Scientist: The target is a bacterial N-acetyltransferase domain-containing protein: MIRRVELQDAKAIAAIYNEYVIHSVVTFDIEPVREEDMRGRIAGISAHYPYFVCESDGKVVGYCYAHPWKQRVAYGHTLETTVYLLPDCVGKGMGTQLMMRLIEECRREGYHALIACLTEPNEDSTSLHTKLGFQKVSHFKEVGLKFGRWLDVSDYELIL

The starting nanobody, numbered sequentially along its chain, is: EVQLVESGGGLVQPGRSLTLSCAASGFTLSDYIMGWYRQAPGKQRELVAAIYNRGTYYADSVKGRFTISRDNAKNSIYLQMNSLRPEDTALYYCAALEPRPGFRIYWGQGTQVTVSS

Here is the predicted structure of the unmutated complex.
Amino acid sequence: MIRRVELQDAKAIAAIYNEYVIHSVVTFDIEPVREEDMRGRIAGISAHYPYFVCESDGKVVGYCYAHPWKQRVAYGHTLETTVYLLPDCVGKGMGTQLMMRLIEECRREGYHALIACLTEPNEDSTSLHTKLGFQKVSHFKEVGLKFGRWLDVSDYELIL
Amino acid sequence: EVQLVESGGGLVQPGRSLTLSCAASGFTLSDYIMGWYRQAPGKQRELVAAIYNRGTYYADSVKGRFTISRDNAKNSIYLQMNSLRPEDTALYYCAALEPRPGFRIYWGQGTQVTVSS
């Protein structure tokens, strides 16, 4: 079930995000995010921008949101998107459901383009975004460092 | 270097008003979710209010009494606190939160607000 985020989701959302902070390179954070800090992010973004969660058996198992890509007026029709799922829920169509709901809402609100920023390699996220019609538009070599590894970042774009 | 400096705290009587200020340097304030948090003695830090672009958030305990605002020209945010109550007594922190997943948060050092007869 896809629904709008609520602030009490902050604990579950932080737990999901922190799995990737601790165990992966898909985010450049190196320390777990506190629930109260995640609550601030949710509160700030969801006040005006789309933010959805995926529930399975009464548990939040994934989330997605959009926020301004850049603040200058000329960029005002472009959002940046984010999607995360519990690792055990990846590859089961839930990311597609989340992102389709997000894309629908962004299109309905009159936005023109969506940007996703992905650490490489990330086959699950690359496959998801490609399936949804995003196209790779940039590749930055060795711009991140985590676990002693230099990491690439690519941007993917969907014109709505 | 990113810095957030709060000011405007003090001792006030219940029912009175106080305005907190937070001046940011080293970054463009509009790129961040800006927030006010507070921590009362022996309690966890809690989000009080946030502002991001055109949206604002208020905790239920302060809704209708507190107002967050932003002045991009001064690179500052404010918290107008009206009808103050003893339970609003806390150390108030300004925070800047990045909306991207590569989460970064910057904190000020805090300004004390004490509401007492």

Colleague: Every structure and effect on binding here is computed by assessing a predicted interface, not measured.

Scientist: What does Y57M do in the binder's CDR2?

Colleague: It is predicted to destabilize the complex greatly. Tyr57 rests against target Leu7 and Ala43, whereas methionine keeps Ala43 but trades Leu7 for Ala47. The binder's framework also loses a hydrogen bond to target Glu36 and a salt bridge to Asp37. A broad ring may suit this nonpolar patch better than a flexible chain.

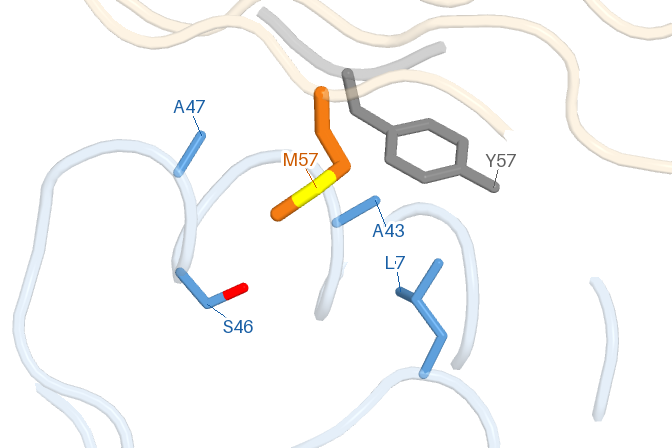
Y57M beside target Leu7, Ala43 and Ala47, with the old side chain gray, the new one orange and target residues blue. These views use one predicted model apiece and draw its polar contacts as dashes; the text goes by what most predictions agree on, which may be fewer bonds.

Scientist: What about S30E/I33V/P99L, spanning CDR1 and CDR3?

Colleague: Strong destabilization is predicted here too. Originally, Ser30's backbone hydrogen-bonds to target Gln71, and Ile33 lies against target Arg41, Gly44 and Ile45. Pro99 touches target Ile45 and His67, with a backbone bond to Tyr65. The variant cannot be placed reliably, so its contacts are unknown and no single replacement takes the blame.

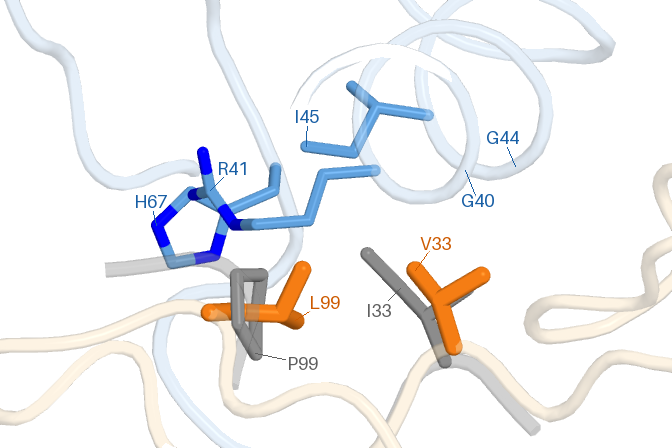
P99L and I33V near target Arg41, Gly44, Ile45 and His67.

Scientist: And G102H in CDR3?

Colleague: The complex is predicted to be much less stable. Gly102 only grazes target Tyr17, Thr27 and Asp29, and histidine yields no trustworthy arrangement. Perhaps the loop lacks room for a side chain there, or needs a backbone shape that glycine adopts easily.

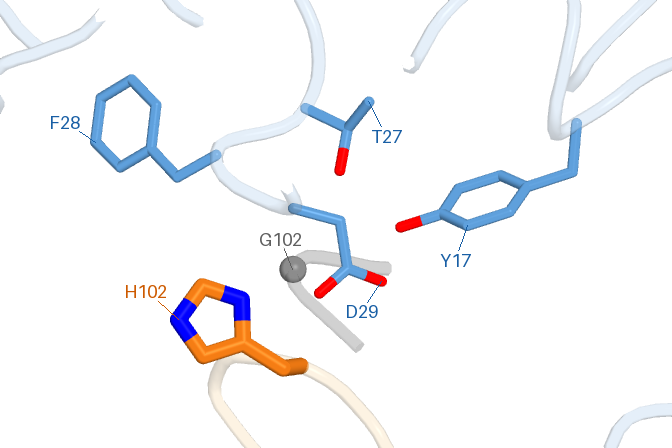
G102H near target Tyr17, Thr27, Phe28 and Asp29.

Scientist: How does I105P fare, further along that loop?

Colleague: It is predicted to stabilize the complex, so this variant becomes the template for further replacements. Both residues lie against target Asp37, but other contacts shift. Binder Arg45 switches its salt bridge from target Asp37 to Glu36, Arg100 gains a hydrogen bond to the backbone of target Trp69, and Pro101 settles against target Tyr17. Backbone bonds from binder Leu47 and Arg100 disappear. Proline restricts the backbone and may favor a useful loop shape.

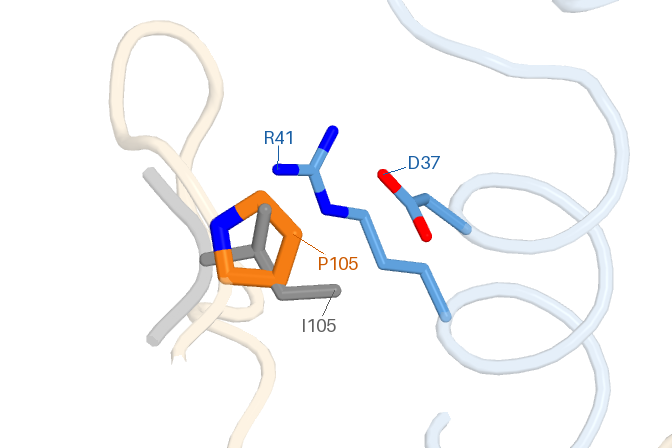
I105P beside target Asp37 and Arg41.

Scientist: What happens with F103G, also in CDR3?

Colleague: Stabilization is predicted, and the template takes on Gly103. Phe103's backbone hydrogen-bonds to target Arg41, while glycine's reaches both Arg41 and Asp29. Binder Tyr37, Leu97 and Pro101 gain contacts with target Gly40, Arg41 and Thr82, respectively, although the bond to Trp69 goes. Backbone freedom seems more useful here than an aromatic ring.

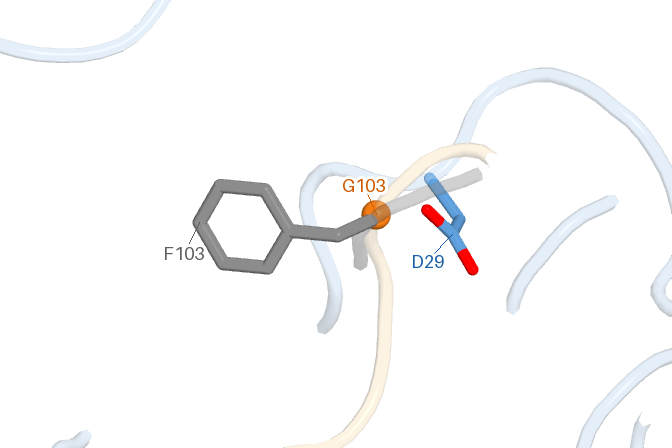
F103G beside target Asp29.

Scientist: Suppose we combine I33V/R54E/T56A across CDR1 and CDR2.

Colleague: Together they are predicted to stabilize the complex, and all three enter the template. Val33 keeps isoleucine's contacts with target Arg41 and Ile45, and position 56 still only brushes target Ala47. Arg54 hardly reaches target His48, but Glu54 lies against it and hydrogen-bonds to target Tyr49. Binder Arg100 also regains its bond to Trp69. A carboxylate is a good partner for a tyrosine hydroxyl, though this variant does not isolate its contribution.

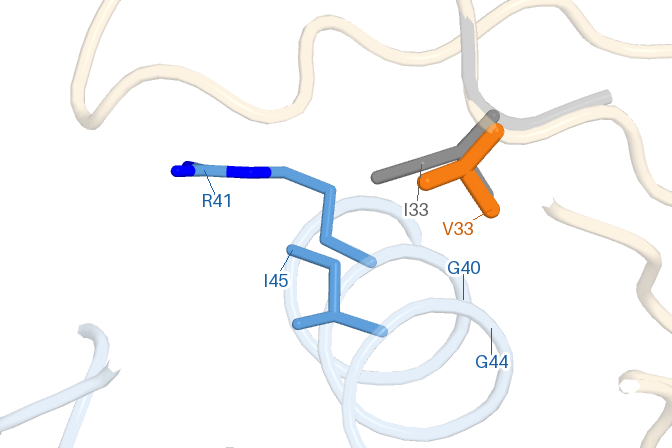
I33V beside target Gly40, Arg41, Gly44 and Ile45.

Scientist: What does Y52F do in CDR2?

Colleague: Predicted stability is essentially unchanged, so the template keeps tyrosine. Either ring covers target Gly44, Ile45, Tyr49 and Pro68, suggesting that the hydroxyl adds little.

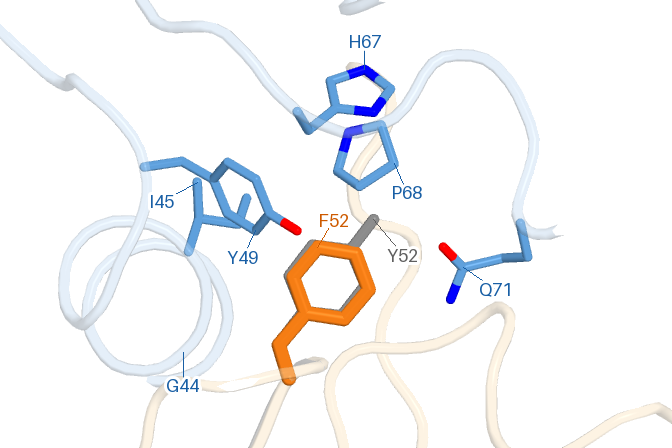
Y52F among target Gly44, Ile45, Tyr49 and Pro68.

Scientist: And V33L, back in CDR1?

Colleague: That replacement is predicted to destabilize the complex sharply. Valine touches target Arg41 and Ile45; leucine meets Gly40, Arg41 and Gly44 but leaves Ile45. The bond to target Trp69 is lost as well. Valine and isoleucine both branch next to the backbone, a shape that may fit this helix better than leucine's.

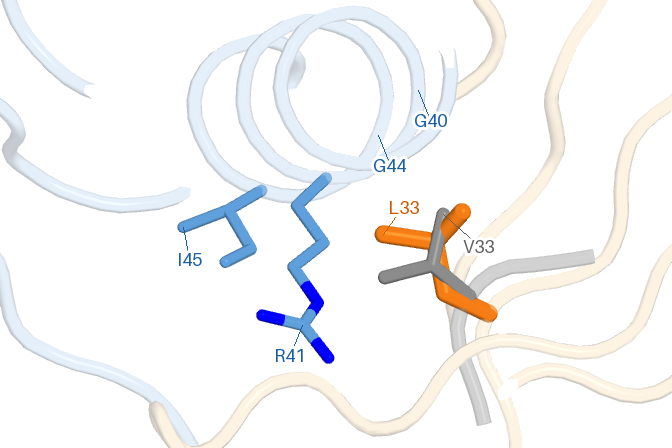
V33L beside target Gly40, Arg41, Gly44 and Ile45.

Scientist: How about Y52W/A56T/P101S, in CDR2 and CDR3?

Colleague: The prediction is a large loss of stability. Trp52 gains target His67 but gives up Gly44, while binder Pro99 loses its own His67 contact. Position 56 remains peripheral. Pro101 nestles against target Tyr17, Thr82 and Tyr84, with backbone bonds to Tyr17 and Arg41, whereas serine merely rests against Tyr17. Either the bulkier tryptophan or the missing proline ring could be responsible.

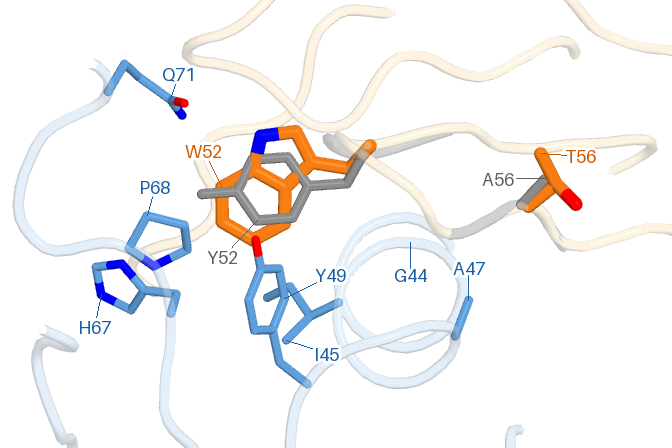
Y52W and A56T near target Gly44, Ile45, Ala47, Tyr49, His67 and Pro68.

Scientist: What comes of N53D/R100D/P101L in the same loops?

Colleague: This variant is predicted to destabilize the complex. Asn53 hydrogen-bonds to target Tyr49 and Gln71, and aspartate retains only the Tyr49 bond. Arg100's salt bridge with target Glu80 gives way to two neighboring negative charges. Leu101 keeps target Tyr17 but exchanges Thr82 and Tyr84 for Met38. New CDR2 hydrogen bonds to target His48 and His67 apparently do not compensate.

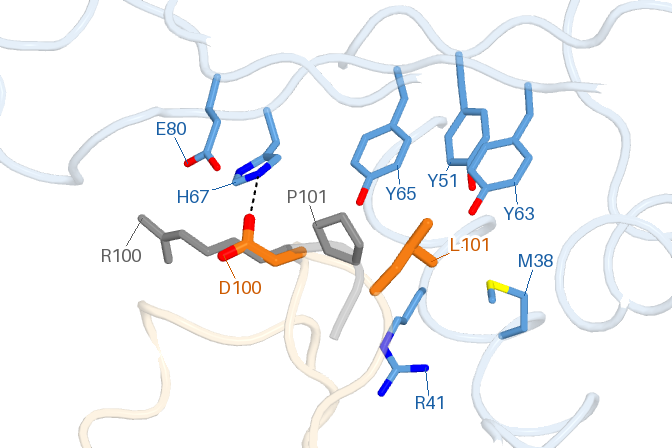
P101L and R100D near target Met38, Tyr65, His67 and Glu80.

Scientist: And R100W alone?

Colleague: Destabilization is again the prediction. Tryptophan leans on target His67, but loses arginine's salt bridge to Glu80 and its bond to the Trp69 backbone. This site appears to prefer a long, positive hydrogen-bond donor to aromatic bulk.

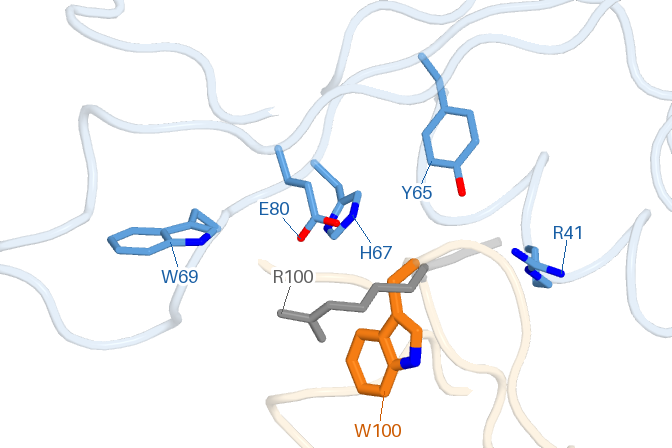
R100W near target His67, Trp69 and Glu80.

Scientist: What does Y52V/N53G/G103S give?

Colleague: It gives a far less stable predicted complex. Val52 misses target Pro68, which tyrosine reaches, and Gly53 lacks asparagine's bonds to target Tyr49 and Gln71. Ser103 preserves the backbone bond to target Asp29 and adds one to Arg41. The trimmed CDR2 side chains are plausible causes, but the three effects cannot be separated.

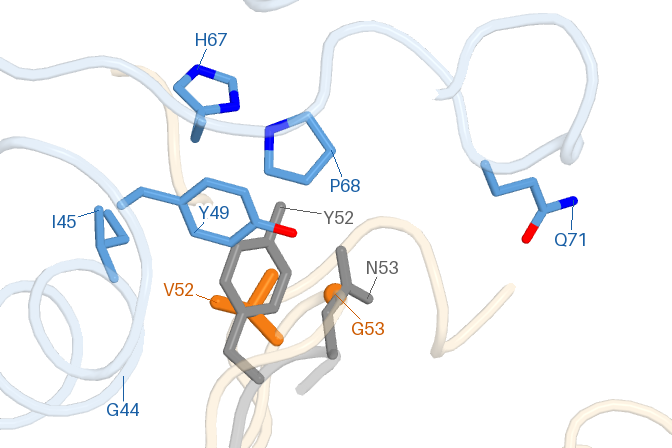
Y52V and N53G near target Ile45, Tyr49, Pro68 and Gln71.

Scientist: How does Y57W compare with the template?

Colleague: It is predicted to leave stability about the same, and Tyr57 stays. Tryptophan spans target Leu7 and Ala43 just as tyrosine does. Binder Ala50 gains a contact with Ala43, while the bond to target Trp69 drops out. Taken with the methionine variant, this suggests that position 57 needs a ring able to reach Leu7.

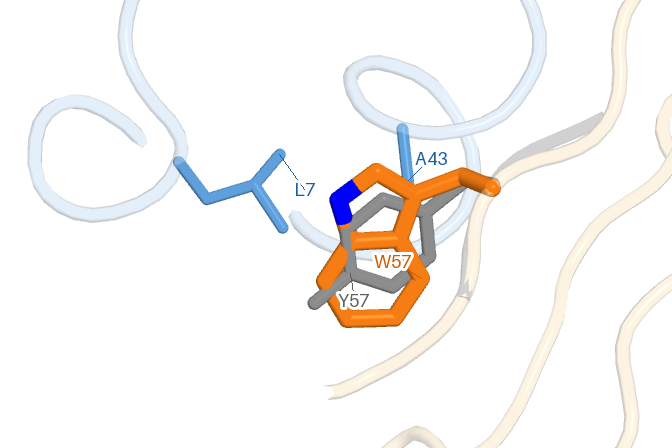
Y57W beside target Leu7 and Ala43.

Scientist: What about A56P/L97A/R100D?

Colleague: These are predicted to destabilize the complex severely. Pro56, like alanine, scarcely meets target Ala47. In CDR3, Leu97 covers target Asp37 and Gly40, whereas alanine touches Arg41 instead. Asp100 hydrogen-bonds to target Tyr65 and His67 but again brings a negative charge near Glu80. Binder Tyr37 also loses its bonds to the target backbone. Repulsion and poorer helix coverage may both contribute.

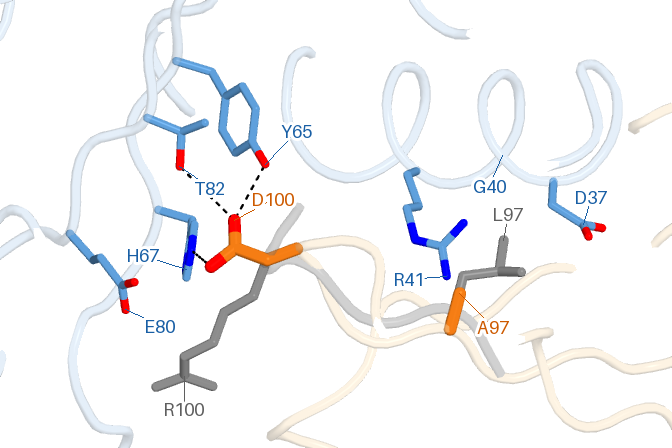
R100D and L97A near target Asp37, Gly40, Arg41, Tyr65, His67 and Glu80.

Scientist: What is the effect of S30I in CDR1?

Colleague: No appreciable change in stability is predicted, so the template keeps serine. The backbone bond to target Gln71 persists. Isoleucine adds side-chain contact with Gln71, and framework Trp107 gains a bond to target Asp37, without evident benefit.

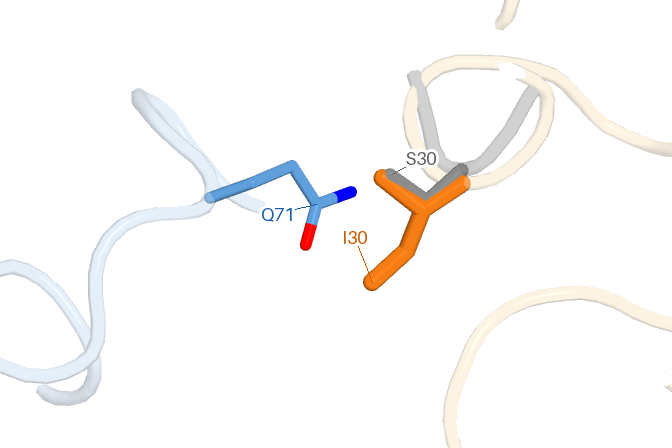
S30I beside target Gln71.

Scientist: And G55Q in CDR2?

Colleague: Glutamine there is predicted to destabilize the complex. Glycine skims target Ala47 and His48, while glutamine sits against His48. Binder Trp107 gains its bond to Asp37, but Val33 loses target Ile45 and Arg100 loses target Trp69. The added side chain may shift how the binder sits, though the local contacts do not explain the cost.

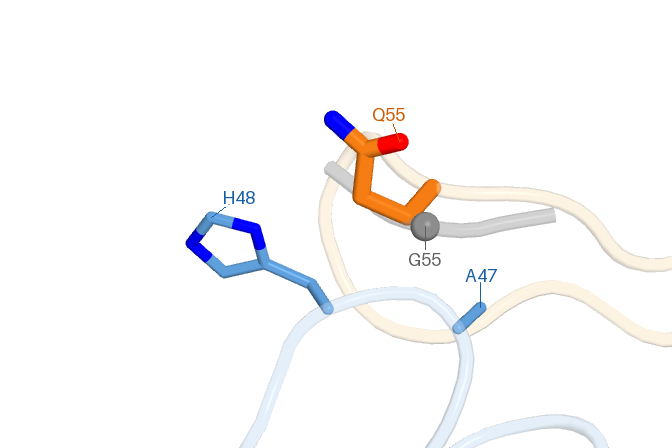
G55Q beside target Ala47 and His48.

Scientist: What does S30G do?

Colleague: It is predicted to be roughly neutral and is not carried forward. Glycine makes the same backbone bond to target Gln71 as serine, which probably explains why such different side chains are tolerated here.

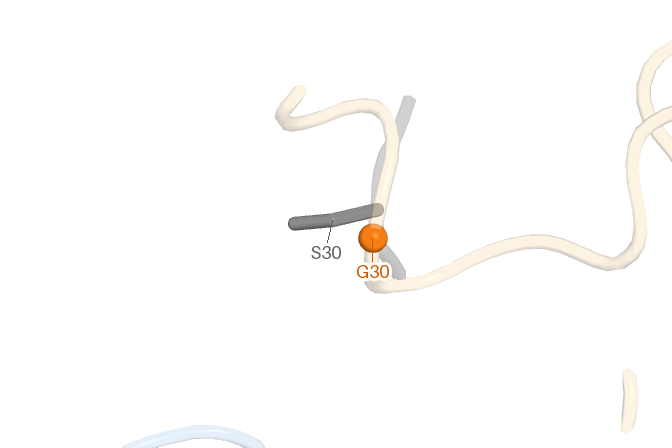
S30G, with no target residue near enough to be drawn.

Scientist: Which design is best overall?

Colleague: The template carrying I33V/R54E/T56A/F103G/I105P is predicted to form a far more stable complex than the starting nanobody, with a confidently modelled interface. Its sequence is: EVQLVESGGGLVQPGRSLTLSCAASGFTLSDYVMGWYRQAPGKQRELVAAIYNEGAYYADSVKGRFTISRDNAKNSIYLQMNSLRPEDTALYYCAALEPRPGGRPYWGQGTQVTVSS

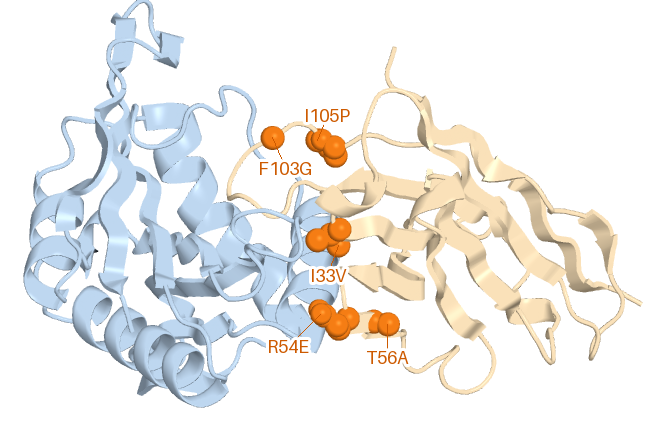
The whole final complex, with the target pale blue, the binder pale orange and side chains that differ from the start as orange spheres.

Scientist: So what does this target want from a binder?

Colleague: The predictions favor closely fitted nonpolar side chains along the target helix around Gly40 to Ile45. On the binder, that means valine or isoleucine at 33, tyrosine or phenylalanine at 52, tyrosine or tryptophan at 57, and probably leucine at 97. Asn53 and Glu54 supply polar partners for target Tyr49, although neither is tested alone.

In CDR3, they favor Arg100 opposite target Glu80, glycines at 102 and 103, and proline at 105. Pro99 against target Ile45 and His67, and Pro101 against target Tyr17, Thr82 and Tyr84, also look worth keeping, on evidence from combined replacements. Binder position 30 is more forgiving because it bonds through its backbone.

The predictions argue against leucine at 33, methionine at 57, added bulk at Gly55 or Gly102, and an aromatic or acidic residue in place of Arg100.